Side-chain swaps in a minibinder against a Yersinia fimbrial protein

The target is a fimbrial protein from Yersinia.

Target sequence: MAKTCEVLTPKINVPMGAVLKNTFKGVGSTSGERNFDIEVLCRGGVQANIVWQGGSSNGVITADSTSTSAGMGIQIFERDAPLVFDAEQPLGSLSTLTKLPYKARFYQTENRIAAGSLMTTAAFTVNYK

Starting binder sequence: MKIKKGLVYLNLYFLDPDDLQKVYEDLKELIKNPPEKFKKMPEDKKHFIKLAEEIKKKYGLKD

Folding the sequences together gives this model.
């Protein structure tokens, strides 16, 4: 059987909803947790890694230039730890449909915050052999 | 080595309880003139429309 992988979720929209400004009490405050999965279908027992881009320390993605809010970002977790960007994370040997679970939540990055839209984007790359 | 790529869009709206009507108007403008990154993802537009309807109803806002 040929060793192949496909990302079944090449574009994921995570609808985080809305939160009130007054729920945040300072840098490090969080709210609005949501779960999402990346689905990867590999065949033939491939060795795979994932690399994430678009964020910084503590798993935080900041607002892109189209956002109207300020002082807020999105924190992403891989299981129980903040997502590590720009580094290979092992997925092991994959031979079937695999769901990779993540969590995302609002994260206050600055003392002053301004309401509005918060648009964030992260990219991932699955490497396999 | 082979690669496959993907994108995750996380979009949220951050409400100001002191000026909900203004925030609602800004959300409507976002829906009307979406950023280029979202024009290829019609599900994002549907999500923002639903969110706008929900906050309008919940807080009694005006069109």
């Amino acid at each position: 059987m040929a060793k192949t992988c496909e990302v079944l979720t090449p574009k994921i929209n995570v609808p985080m909803g809305a939160v009130l400004k007054n729920t945040f009490k300072g840098v490090g405050s969080t709210s609005g947790e949501r779960n999402f999965d990346i689905e990867v279908l590999c065949r033939g027992g491939v060795q795979a890694n994932i690399v994430w881009q678009g964020g910084s320390s503590n798993g935080v993605i900041t607002a892109d230039s189209t956002s109207t809010s300020a002082g807020m970002g999105i924190q992403i977790f891989e299981r129980d730890a903040p997502l590590v960007f720009d580094a290979e994370q092992p997925l092991g040997s994959l031979s079937t449909l695999t769901k990779l679970p993540y969590k995302a939540r609002f994260y206050q990055t600055e003392n002053r915050i301004a309401a509005g839209s918060l648009m964030t984007t992260a990219a991932f790359t699955v490497n396999y052999k | 080595m082979k690669i496959k790529k993907g994108l995750v869009y996380l979009n949220l709206y951050f409400l100001d309880p002191d000026d909900l009507q203004k925030v609602y108007e800004d959300l409507k403008e976002l829906i009307k003139n979406p950023p280029e990154k979202f024009k290829k993802m019609p599900e994002d537009k549907k999500h923002f429309i639903k969110l706008a309807e929900e906050i309008k109803k919940k807080y009694g806002l005006k069109d």

All structures and outcomes here are computed predictions, and none has been measured.

Design 1. What happens when the binder takes L to K at position 15, in its strand, and F to E at position 48, in its second helix? The starting binder, our parent sequence, has no reliable pose from which to read contacts.

Result: A weaker binder is expected, still without a clear pose. Trading two hydrophobic side chains for charges may remove useful packing.

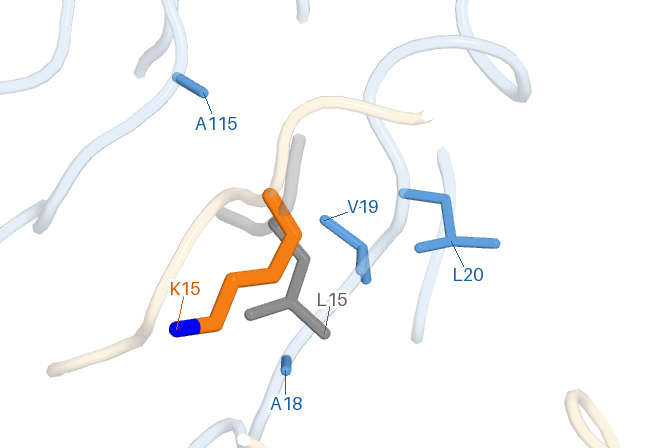
L to K at position 15, with the old side chain gray, the new one orange and target residues A18, V19, L20 and A115 blue. Here and below, any dashes link polar atoms that lie close in one sampled model; the text follows the consensus of the predictions, so the two can differ.

Design 2. How does the binder fare with G to Y at position 6, in the strand, and L to E at position 30, in the first helix?

Result: Predicted binding stays about the same. The pose remains uncertain, so contacts offer no explanation.

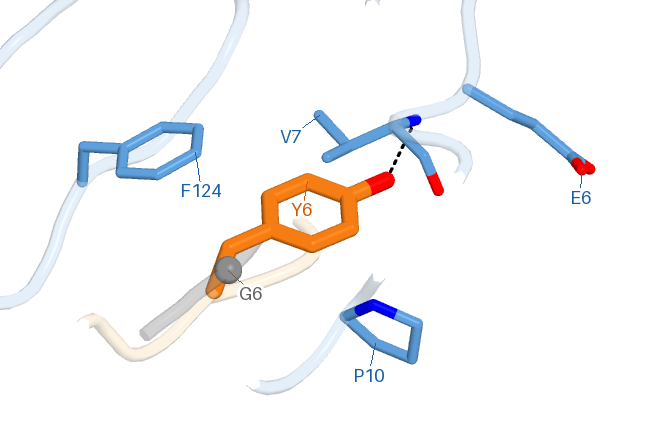
G to Y at position 6, beside target V7, P10 and F124.

Design 3. What does L to W at position 12, a larger side chain in the strand, do alone?

Result: The design is expected to bind about as well as the parent sequence. Added bulk does not settle the pose.

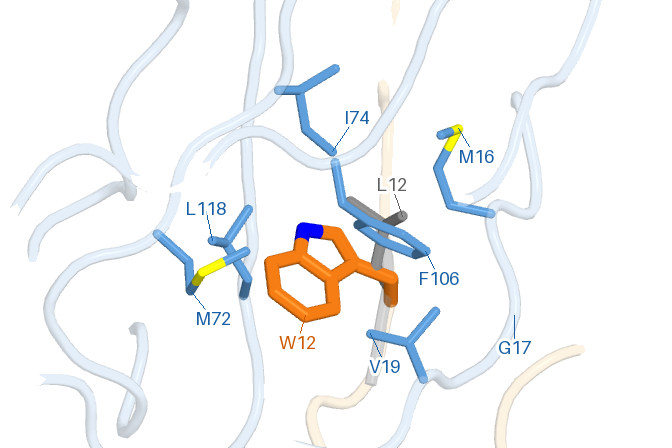
L to W at position 12, near target M16, F106 and L118.

Design 4. What about two charges in the strand, G to E at position 6 and L to R at position 12?

Result: This is expected to be a weaker binder, again with no dependable pose. Burying a charge could be costly, but neither swap is tested separately.

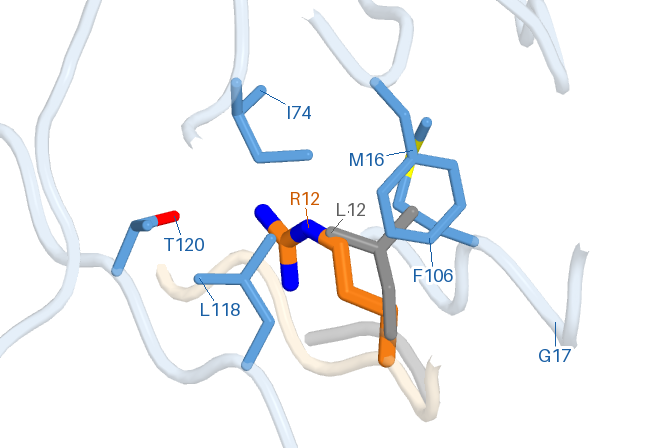
L to R at position 12, near target M16, I74 and F106.

Design 5. What follows from G to Y at position 6 with L to A at position 12?

Result: A far stronger binder is expected, and it becomes the parent sequence. The strand now pairs with the target's backbone, Y6 with target F124 and A12 with target L118. Y6 also lies against target V7, P10 and F124 and hydrogen-bonds to the V7 backbone, while A12 nestles among target M16, F106 and L118. Alanine plausibly fits where larger residues cannot. Tyrosine brought no gain in design 2, but the accompanying swap could have masked one.

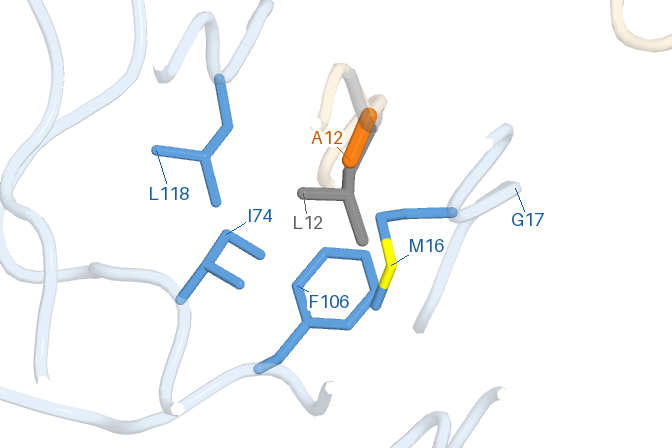
L to A at position 12, among target M16, F106 and L118.

Design 6. How do K to I at position 5 and L to A at position 7 compare with the parent sequence? In the strand, K5 touches target A123, and L7 makes backbone hydrogen bonds with target P10 and I12.

Result: The prediction is a much weaker binder. I5 meets target T125 and A7 keeps the backbone bonds, but binder L15 and P35 lose contact with target V19 and T66, respectively. The swaps may shift how the whole binder sits.

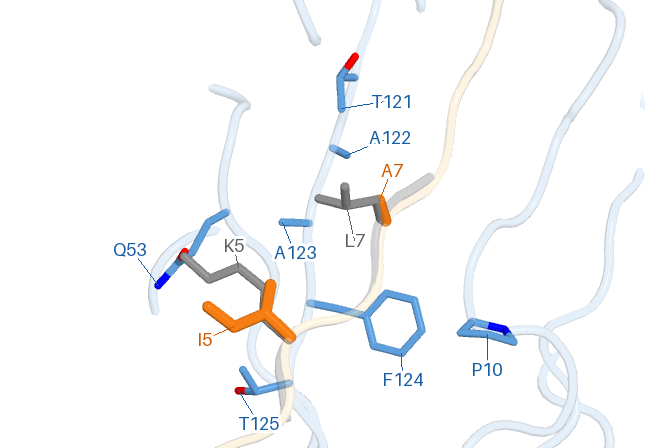
K to I at position 5 and L to A at position 7, with target P10, A123 and T125.

Design 7. What comes of F to Y at position 14 and D to E at position 16? Strand residue F14 sits among target residues including V19, F24, M72 and I113, and loop residue D16 forms a salt bridge with target K21.

Result: Binding is expected to be far weaker, and the pose becomes unreliable. A hydroxyl may suit this largely hydrophobic pocket poorly, though the longer acid could also contribute.

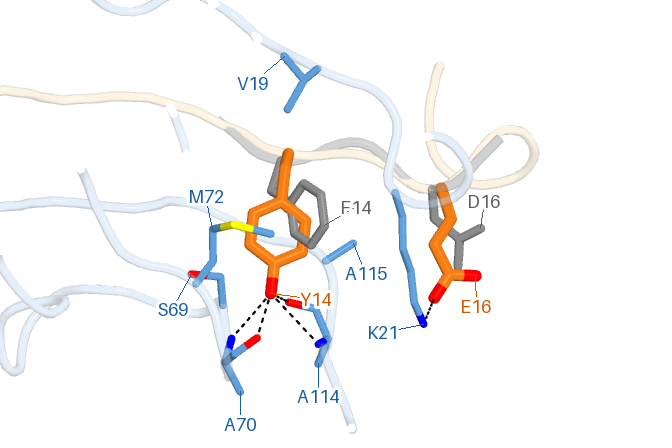
F to Y at position 14 and D to E at position 16, with target V19, K21 and M72.

Design 8. What is the effect of I to Y at position 3 and P to R at position 17? I3, in the strand, touches target T125, and P17, in a loop, touches target K21 and N22.

Result: Little change in binding is expected. Y3 only grazes T125, while R17 rests against target L20 and N22 and hydrogen-bonds to N22 through its own backbone. These positions may be tolerant, or the effects may cancel.

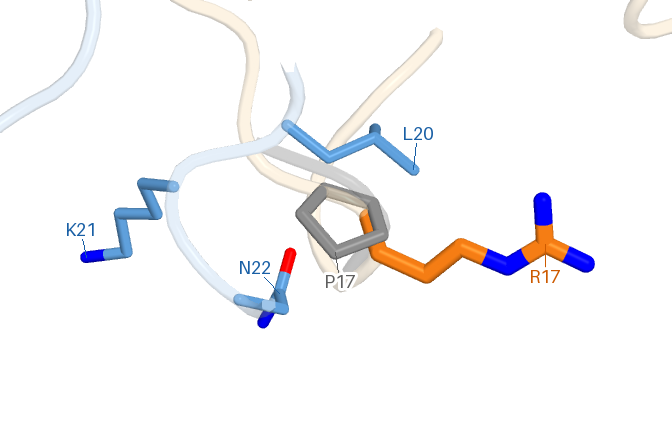
P to R at position 17, beside target L20, K21 and N22.

Design 9. Where do L to I at position 10 and H to V at position 47 lead? Strand residue L10 reaches target V14, M16, F36, I74 and I76. H47, in the second helix, touches target P15 and hydrogen-bonds to the backbone of target G17.

Result: This design is expected to be a far weaker binder. I10 keeps M16 and I74 but loses V14, F36 and I76, and V47 makes no lasting target contact. Both shallower pocket filling and the lost helix contact could matter.

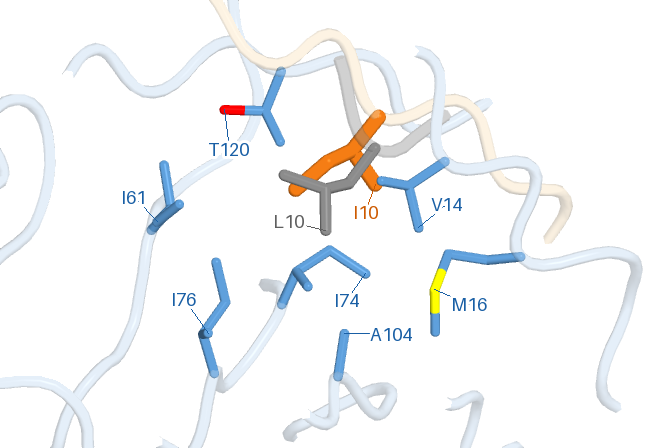
L to I at position 10, among target V14, M16, I74 and I76.

Design 10. What if the binder takes Y to F at position 6 and F to Y at position 14? Y6 hydrogen-bonds to the backbone of target V7, and F14 occupies the pocket by target V19 and M72.

Result: Much weaker binding is predicted, with no trustworthy pose. Tyrosine at position 14 again comes under suspicion, although removing the hydroxyl at position 6 may share the blame.

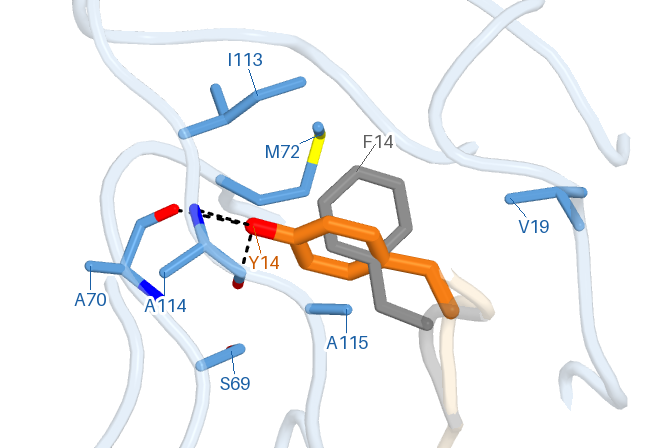
F to Y at position 14, near target V19, M72 and I113.

Design 11. How does P to L at position 35 fare alone? This loop proline rests on target T66.

Result: A far weaker binder is expected. L35 still touches T66, and binder M41 gains contact with target K11, so the contacts do not explain the drop.

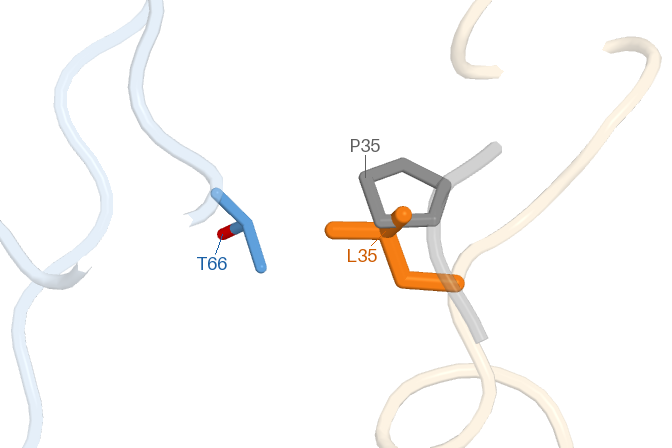
P to L at position 35, beside target T66.

Design 12. What happens with Y to D at position 6 and D to I at position 44? Y6 lies against target V7, P10 and F124, and D44, in the second helix, hydrogen-bonds to target N13.

Result: This is expected to be a stronger binder, and it is the new parent sequence. D6 keeps P10 and F124 and hydrogen-bonds to the backbone of target K11, while I44 hardly reaches N13. Binder K2 and K4 gain backbone bonds with target Y128 and V126. Longer strand pairing may outweigh contacts lost elsewhere, though neither swap can be credited alone.

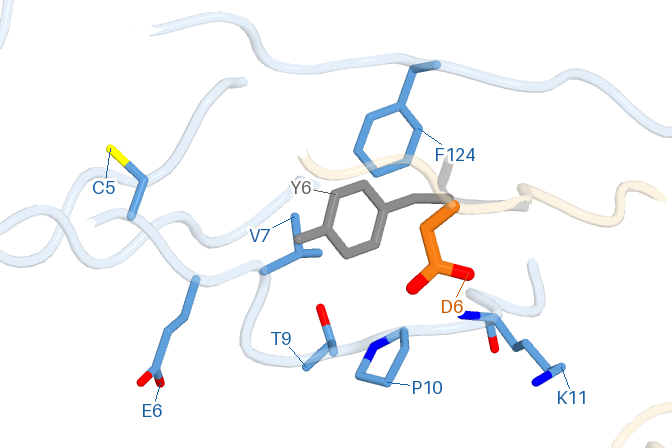
Y to D at position 6, with target V7, P10, K11 and F124.

Design 13. What does F to I at position 14 do? In this parent sequence, F14 contacts target V19, F24, M72, F106 and L118.

Result: A stronger binder is expected, and the swap joins the parent sequence. I14 touches target K21, S69, F106, A115 and L118 and keeps the backbone bond to target G116. Binder L10 regains target I76, and binder L15 gains target A18. A compact hydrophobic residue may let the neighbouring stretch of strand seat better.

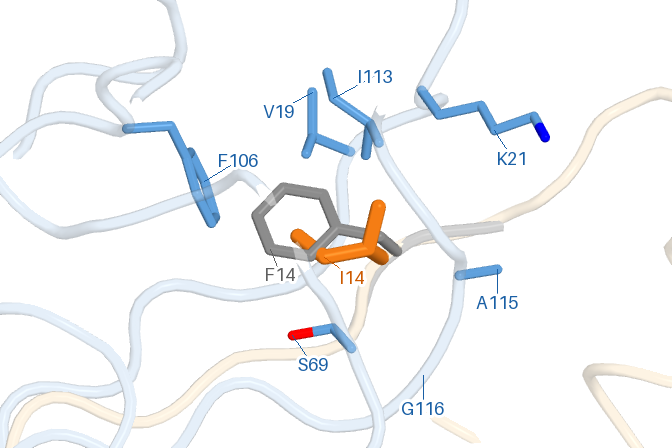
F to I at position 14, among target K21, S69, F106 and A115.

Design 14. What about M to T at position 1 and I to Y at position 3? At the binder's tip, M1 touches target N127, Y128 and K129, and I3 touches target T125 and N127.

Result: The design is expected to be neither stronger nor weaker as a binder. T1 merely brushes N127, and Y3 keeps the old partners. Binder K2 loses its pairing with target Y128, perhaps offset by a new hydrogen bond from binder K5 to target Q53.

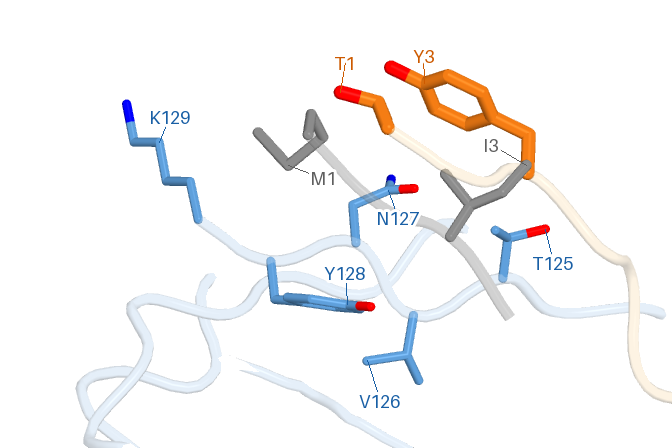
M to T at position 1 and I to Y at position 3, along target T125 to K129.

Design 15. What follows from D to Y at position 6 and Y to F at position 9? D6 bonds to the backbone of target K11, and Y9, also in the strand, lies against target K11 and T121.

Result: Expected binding is essentially unchanged. Y6 recovers its bond to target V7, and F9 keeps the contacts of Y9, suggesting that the position 9 hydroxyl is dispensable. Position 6 seems to accept either tyrosine or aspartate.

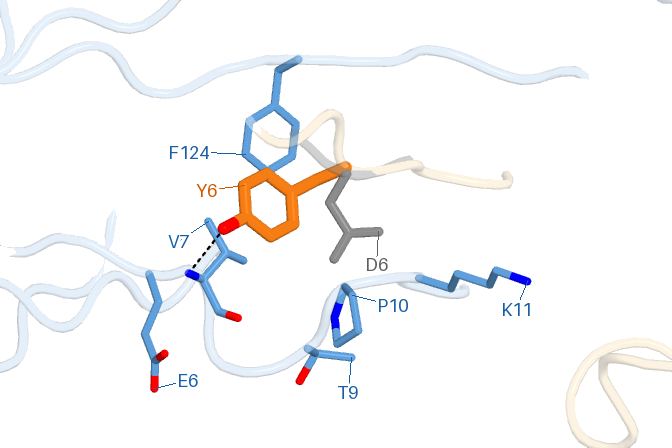
D to Y at position 6, with target V7, P10, K11 and F124.

Design 16. How does the binder respond to P to Q at position 35 and F to Y at position 38? These loop residues touch target T66 and M119, respectively.

Result: A binder of similar strength is expected. Q35 keeps T66, while Y38 touches T66 and M119 and hydrogen-bonds to target D64. Proline thus appears not to be essential at position 35, although Y38 could be compensating for its loss.

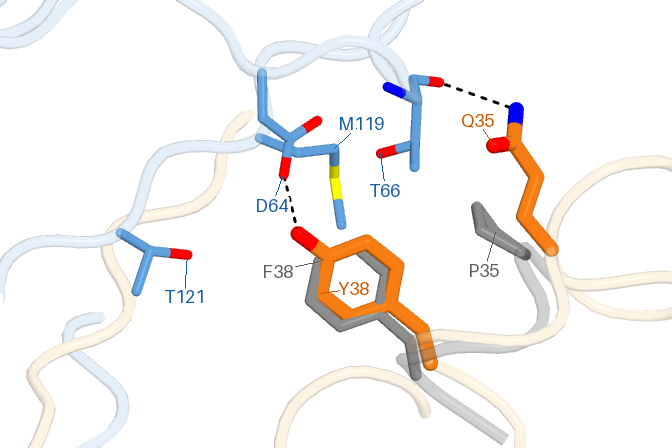
P to Q at position 35 and F to Y at position 38, with target D64, T66 and M119.

The best overall is design 13, expected to be a far stronger binder than the start. It carries G to D at position 6, L to A at position 12, F to I at position 14 and D to I at position 44.

Final sequence: MKIKKDLVYLNAYILDPDDLQKVYEDLKELIKNPPEKFKKMPEIKKHFIKLAEEIKKKYGLKD

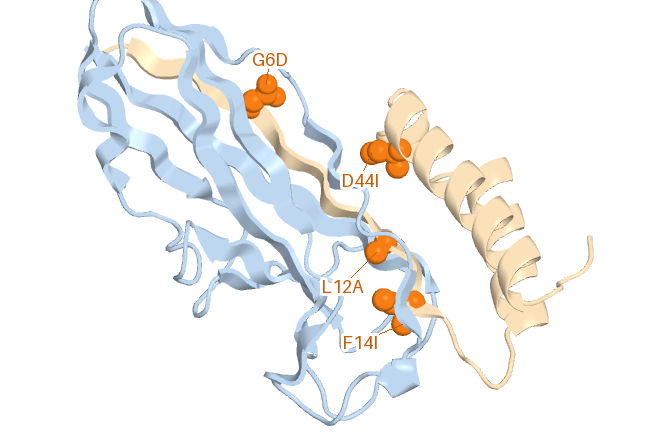
The final complex, with the target pale blue, the binder pale orange and side chains that differ from the start as orange spheres.

The predictions favor a binder strand, spanning positions 2 to 15, that pairs with the target's backbone on both sides and matches each side chain to its pocket. That means valine at position 8 against target F36 and W52, leucine at 10 reaching target I74 and I76, a small alanine at 12, and isoleucine in preference to phenylalanine at 14. Position 6 suits aspartate or tyrosine, each able to hydrogen-bond to the target's backbone. Beyond the strand, binder D16 pairs with target K21, binder H47 meets target P15 and G17, and the binder's hydrophobic L30, F38 and F48 cover target M119.

The predictions argue against bulky residues at position 12 and leucine at 35. On the less certain evidence of paired swaps, they also discourage tyrosine at 14, isoleucine at 5 with alanine at 7, isoleucine at 10 with valine at 47, and charges at 15 and 48.